Designing a minibinder against a DUF3256 family protein

A phenylalanine sits on one strand of the DUF3256 family protein from Bacteroidales, offering an aromatic ring among leucines and small polar residues. This protein, or possibly one domain of it, was the target for a helical minibinder of 72 residues. Nothing was tested at the bench, so all structures and changes in binding described here are computed.

Target sequence: MKRFFLFLFVCGALLPVQAQKMRDVFAHMPDSVLNLLTEYNRLDCIDFIENGQEAKVRNRLDGFSVLQKLTDNYLKLQLTASTEVEMKLLSGADSLEYIALSKTFSAPAKSSLVSLYTLDWKKLPLERYLKAPAFDAFWKQSASMTPAEADTLAALKQKMDLRLTTASFSDSDESLTFRLQPVQLEKEDSVKVSRQIQPLVYEWNRKQFVLPADKE

Starting binder: HDDDDDDDGSEVIRQFIIAFIKAIRKTDDDDYDEAKLKSIAVDFAHKFLKSGNREDKQDALKELKEKLAKLQ

Predicted complex (target, then binder):
Amino acid sequence: MKRFFLFLFVCGALLPVQAQKMRDVFAHMPDSVLNLLTEYNRLDCIDFIENGQEAKVRNRLDGFSVLQKLTDNYLKLQLTASTEVEMKLLSGADSLEYIALSKTFSAPAKSSLVSLYTLDWKKLPLERYLKAPAFDAFWKQSASMTPAEADTLAALKQKMDLRLTTASFSDSDESLTFRLQPVQLEKEDSVKVSRQIQPLVYEWNRKQFVLPADKE
Amino acid sequence: HDDDDDDDGSEVIRQFIIAFIKAIRKTDDDDYDEAKLKSIAVDFAHKFLKSGNREDKQDALKELKEKLAKLQ
Repeated sequence: MKRFFLFLFVCGALLPVQAQKMRDVFAHMPDSVLNLLTEYNRLDCIDFIENGQEAKVRNRLDGFSVLQKLTDNYLKLQLTASTEVEMKLLSGADSLEYIALSKTFSAPAKSSLVSLYTLDWKKLPLERYLKAPAFDAFWKQSASMTPAEADTLAALKQKMDLRLTTASFSDSDESLTFRLQPVQLEKEDSVKVSRQIQPLVYEWNRKQFVLPADKE
Repeated sequence: HDDDDDDDGSEVIRQFIIAFIKAIRKTDDDDYDEAKLKSIAVDFAHKFLKSGNREDKQDALKELKEKLAKLQ
């Protein structure tokens, strides 16, 4: 027979929700990205912080690492006494997602290294997604500066051969902030420079980090 | 009298290298790389001191940070 009706109950495909969370990205990170932490170290950090405990683990160098913050799309990790790590999940076009990572080294002057990955941890060419901040962009535009002050500032800029920058993510949006770290200056001159520099805040536009273009 | 001339940034670079060495603690591999870290530091200092312009110094600094990041 033919009579029937093989009535299959076709359940409409309930598509799984595919949103990645930072806890899962961190748990499944390849050890090669942060060599000091084992998979067990990362899982313990996640367990501790999600249970309201200090997420402190002994790393492979017999020192301590502390996961300081973990949200759905951001984490902050003190990897060693001299190295901090931040990670951010970025929503891209066409349902793509990216992992942005910053390592900041302290000595005591700070300097950051930024990396970008796909969700399966393939490293991306950062220059396609971020135009490195120009040194001159860190300096405030000031109409009240006297010619003598401008000359002094120009001379101080010439002393700064080593131009360190830090890069930090926000836990509340997809911005990336660069800050100039003045070095090679006497204390008095460092104070003068610090008054004349500003952070550069890049915004993520689903394809790349951009500075807001139209400012003064 | 003693801050005669640090205009090439070598003291800043030495402080980075020293802090990196201090932050890296050996596990049970006792030659984990004090020698390797010293080699990286010497290579960087030579590249940095031989640089003729700021762009080359920034490139050398980036290379140093990438090498240090691979050890952590």

The target's phenylalanine is F105. Each design was made by editing the best binder so far, called the parent, and was compared with it. The starting binder had no reliably predicted position on the target.

The first design carried L61K in the binder's third helix, where the leucine had no assignable contacts. Predicted affinity fell. The lysine version could not be placed reliably either, leaving no structural explanation.

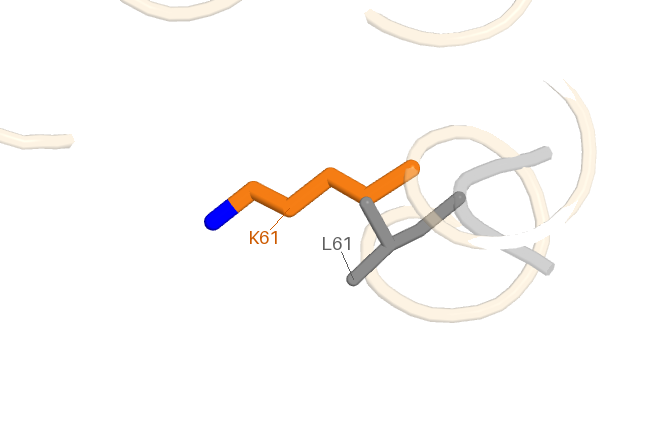
L61K is shown with the old binder overlaid on the new pose, the old side chain in gray and the new in orange; target residues, blue in these close-ups, are too distant to appear. In every panel, a dashed line is a polar contact in that particular model; the description keeps to bonds found in a majority of the models.

R25Q removed a positive charge from the first helix, again at a residue with no known partner. This lowered predicted affinity. The binder's placement stayed uncertain, and the cause is unclear.

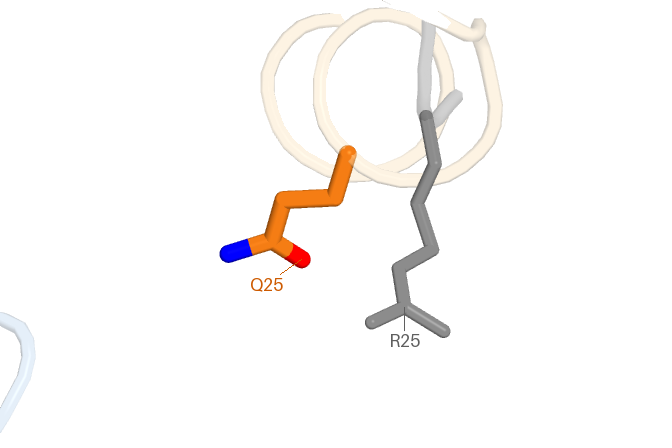
R25Q is shown with the old binder overlaid on the new pose and no target residue in range.

A19Y put a large ring in place of a first-helix alanine whose contacts were likewise unknown. Predicted affinity dropped, and with no trustworthy pose to interpret, the starting binder remained the parent.

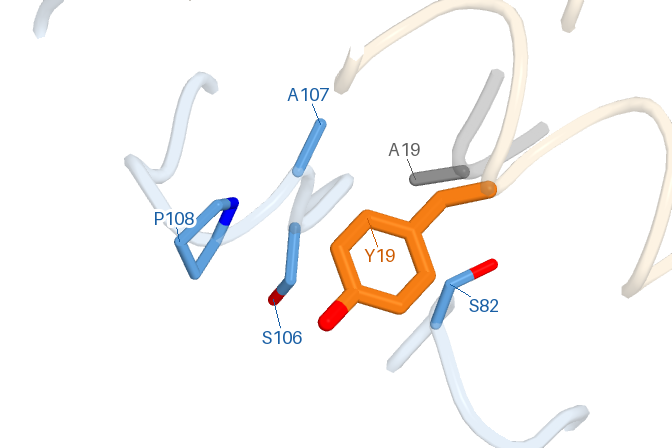
A19Y is shown with target S82, S106, A107 and P108.

K62D reversed the charge of a third-helix lysine, also without assignable contacts. Predicted affinity rose, and this design became the parent. The binder now had a credible pose, yet D62 made no consistent contact with the target. The benefit may have been indirect, perhaps through the binder's charge balance.

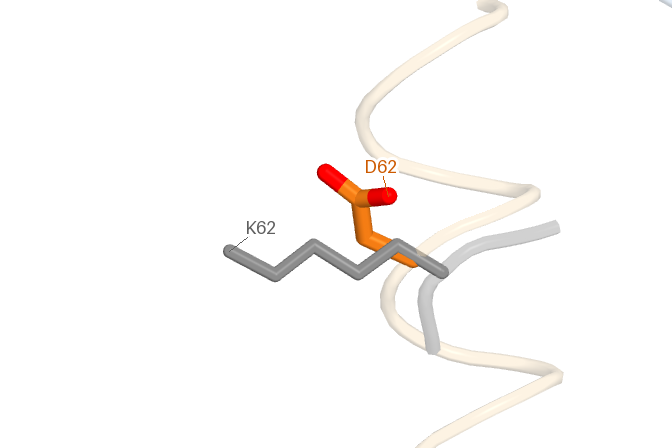
K62D is shown with no target residue near enough to draw.

Next came A19V/R54K. Binder A19 had grazed target A107, while R54, in the third helix, formed a salt bridge with target D161, hydrogen-bonded to its backbone and lay against the like-charged R163. Predicted affinity fell sharply, and the pose became unreliable. Lysine keeps the charge but lacks arginine's broad hydrogen-bonding group, and valine is bulkier and less suited to helices than alanine. Either could have been responsible.

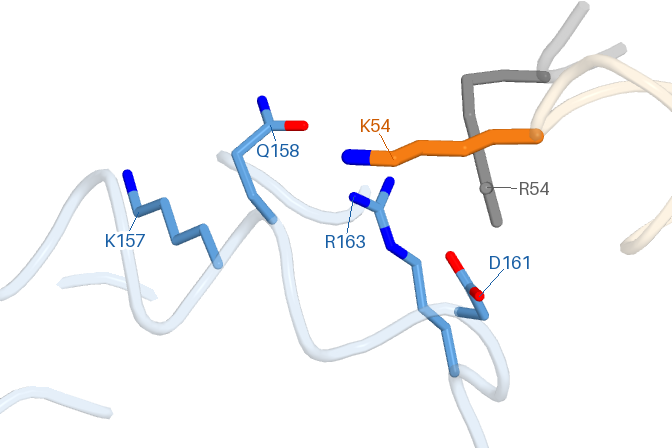
R54K is shown with target K157, Q158, D161 and R163.

D5S changed an aspartate in the binder's acidic opening loop, which had no lasting target contact. Predicted affinity held about level. The serine found no partner either, and the parent was retained.

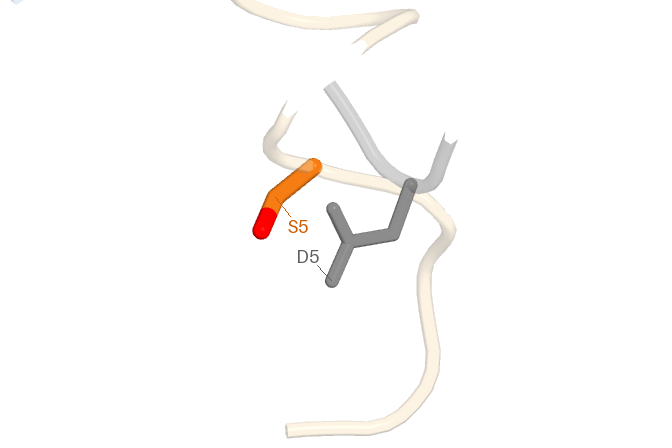
D5S is shown without any target residue in range.

D5S returned in D5S/K65F. In the third helix, K65 had hydrogen-bonded to target S111 and the backbone of S112, and rested on L113. Predicted affinity rose substantially, and both edits were carried forward. F65 packed against target F105 and S111. Elsewhere, binder I13 gained contact with target L162 and binder A69 with F105, while binder A23 left A107 and binder L68 left F105. Since D5S alone had changed little, K65F probably supplied the gain. A ring can cover the target's phenylalanine without the cost of stripping water from a charge.

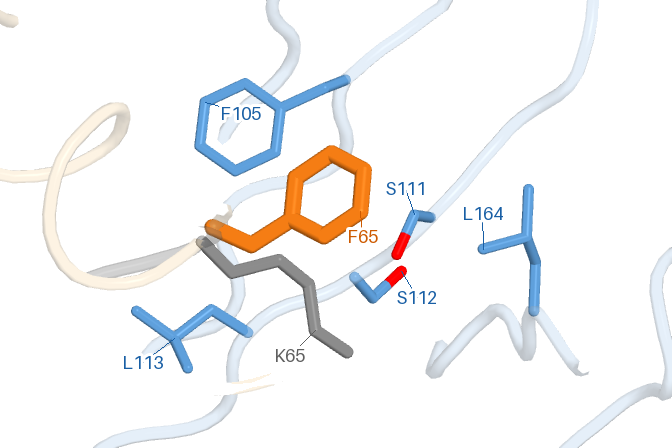
K65F is shown with target F105, S111, S112, L113 and L164.

A23Y/A69Q enlarged two alanines. A23, in the first helix, had lightly touched target L61 and T80, while A69, in the third, packed on F105 and hydrogen-bonded through its backbone to K103. The result was a steep fall in predicted affinity. No dependable pose remained. Crowding is plausible, particularly where alanine lay against F105, but the two edits cannot be separated.

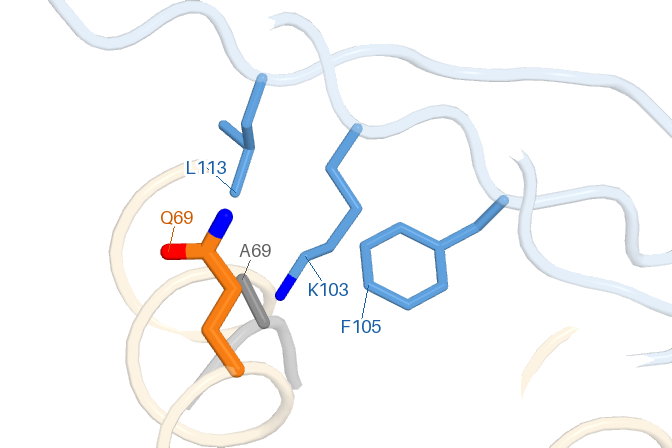
A69Q is shown with target K103, F105 and L113.

I13V shortened a first-helix side chain that rested on target L162. Predicted affinity went down. V13 had no steady target contact, and binder F65's new contact with L164 did not make up the difference. Valine, one carbon smaller, probably could not reach the leucine.

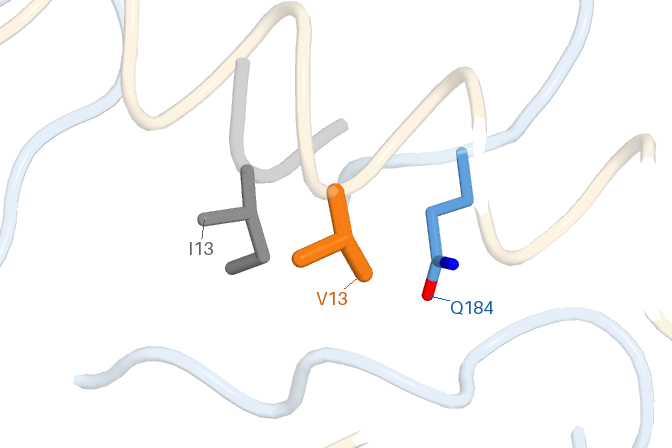
I13V is shown with target Q184, the old binder overlaid on the new pose.

L61I rearranged the branching of the binder leucine that now packed on target L164. Predicted affinity was essentially unchanged, so the parent stayed. I61 packed on L162 instead, and binder R54 added packing against D161. Trading one neighboring leucine for another apparently preserved a comparable hydrophobic contact.

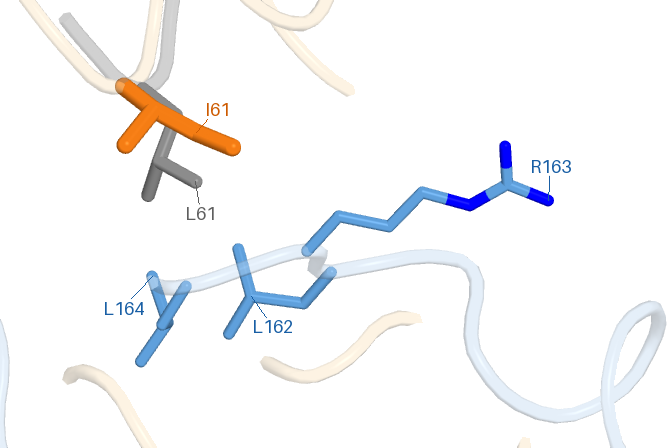
L61I is shown with target L162, R163 and L164.

A23S added a hydroxyl to the alanine that brushed target L61 and T80. There was no appreciable change in predicted affinity, and the edit was not kept. S23 only grazed T80, suggesting that a small residue here contributes little either way.

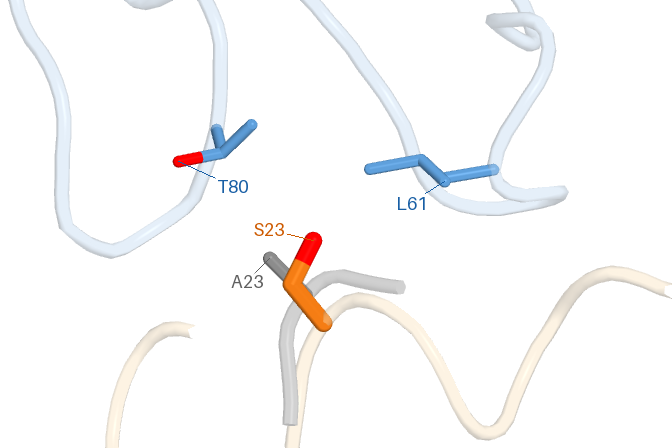
A23S is shown with target L61 and T80.

I13E/R54Q altered both the isoleucine on target L162 and the arginine paired with D161. Predicted affinity fell. The binder adopted a different pose, with E13 still against L162 but Q54 packing on target L113 and hydrogen-bonding to the backbone of V114. Losing the salt bridge and putting a charge beside a leucine could each have cost something, though the paired edits and altered pose prevent assigning blame.

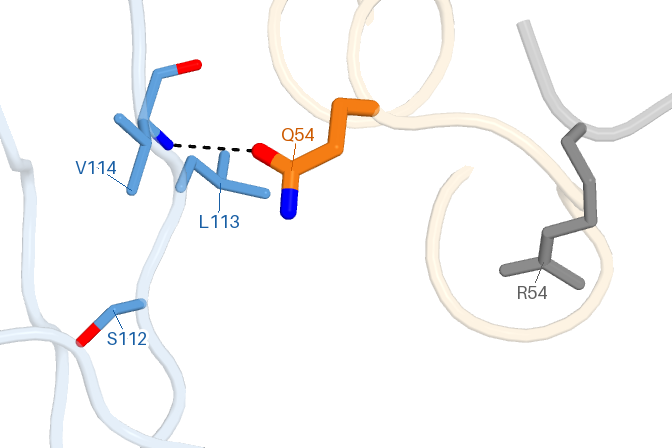
R54Q is shown with target S112, L113 and V114, the old binder overlaid on the new pose.

D7E/A23R combined a change at a loop aspartate lacking steady contacts with another at the alanine near target L61 and T80. Down went predicted affinity. E7 remained without a partner, while R23 packed on T80 and hydrogen-bonded to target S82. Confining a long, charged side chain may have cost more than those contacts returned, although D7E was never tested alone.

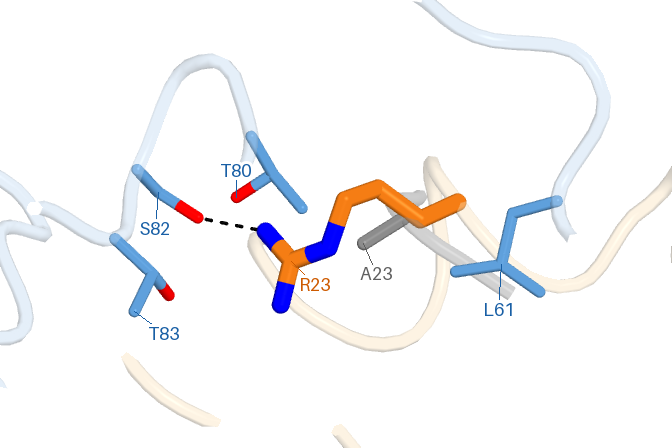
A23R is shown with target L61, T80, S82 and T83.

I24Y replaced a first-helix isoleucine that packed on the target's L61. Predicted affinity increased, making this design the parent. Y24 packed on the same leucine, and binder F65 gained contact with target L164. The broader ring may have covered the leucine better or settled the helices more snugly. The F65 contact alone is an incomplete explanation, since it also appeared with I13V.

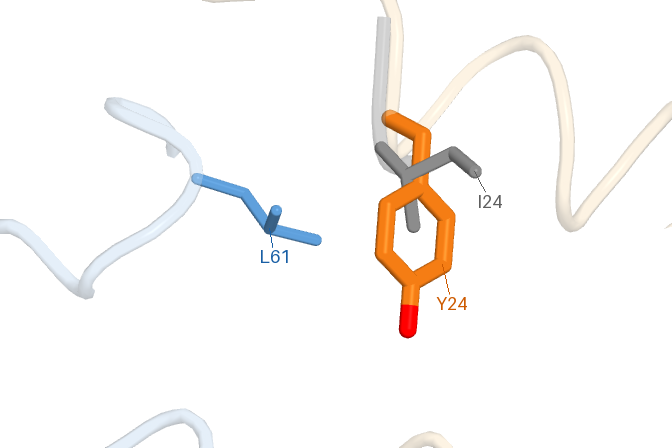
I24Y is shown with target L61.

L71V trimmed a leucine at the end of the third helix that just reached target N35 and L36. Predicted affinity declined. V71 made the same faint contacts, so the interface does not explain the loss. Valine's weaker preference for helices may have mattered.

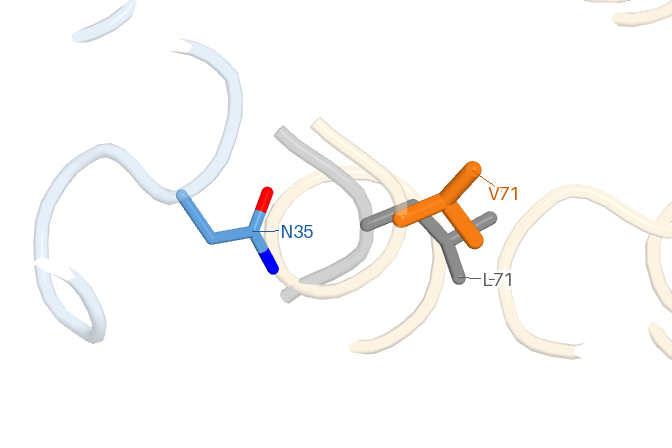
L71V is shown with target N35.

The best design overall was therefore the one made by I24Y, carrying D5S/I24Y/K62D/K65F. Its predicted affinity was far above that of the starting binder, and its interface was modelled with confidence.

Final binder: HDDDSDDDGSEVIRQFIIAFIKAYRKTDDDDYDEAKLKSIAVDFAHKFLKSGNREDKQDALDELFEKLAKLQ

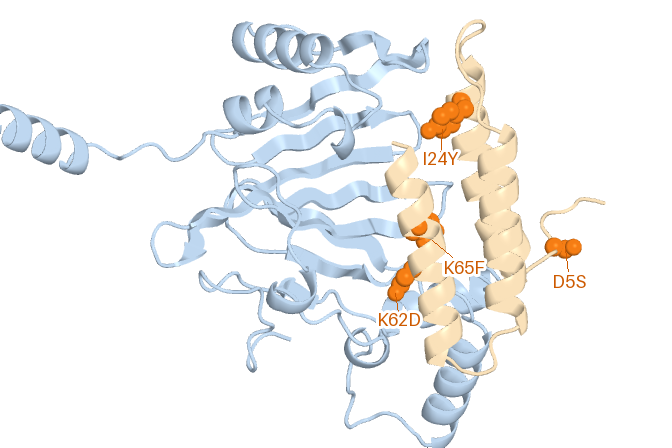
The final complex is shown with the target in pale blue, the binder in pale orange and the side chains that differ from the start as orange spheres.

For this target, the predictions favor a hydrophobic center around F105. Binder F16, F20, F65 and A69 all packed on that ring, with F16 also reaching the target's S106 to K110 stretch and L164. The clearest preference was for an aromatic residue over lysine at binder position 65. Alanine is the cautious choice at 69, while the roles of F16 and F20 rest on modelled contacts alone.

Nearby, the predictions favor nonpolar side chains that reach the target's leucines: isoleucine rather than valine at binder position 13 for L162, leucine or isoleucine at 61 for L164 or L162, and tyrosine at 24 for target L61. Binder V12 and F48 also covered L162. Polar contacts bordered this surface, with binder R54 and K57 forming salt bridges to target D161, and binder K70 and Q72 hydrogen-bonding through their backbones to N35. Arginine is worth keeping at 54, although it was only ever replaced alongside another edit.

Away from the main contacts, the predictions favor aspartate over lysine at binder position 62 and leucine over valine at 71, with position 5 indifferent to serine. They caution against added bulk at 19, 23 and 69, though much of that evidence came from paired edits or uncertain poses, and against assuming that a new hydrogen bond will raise predicted affinity.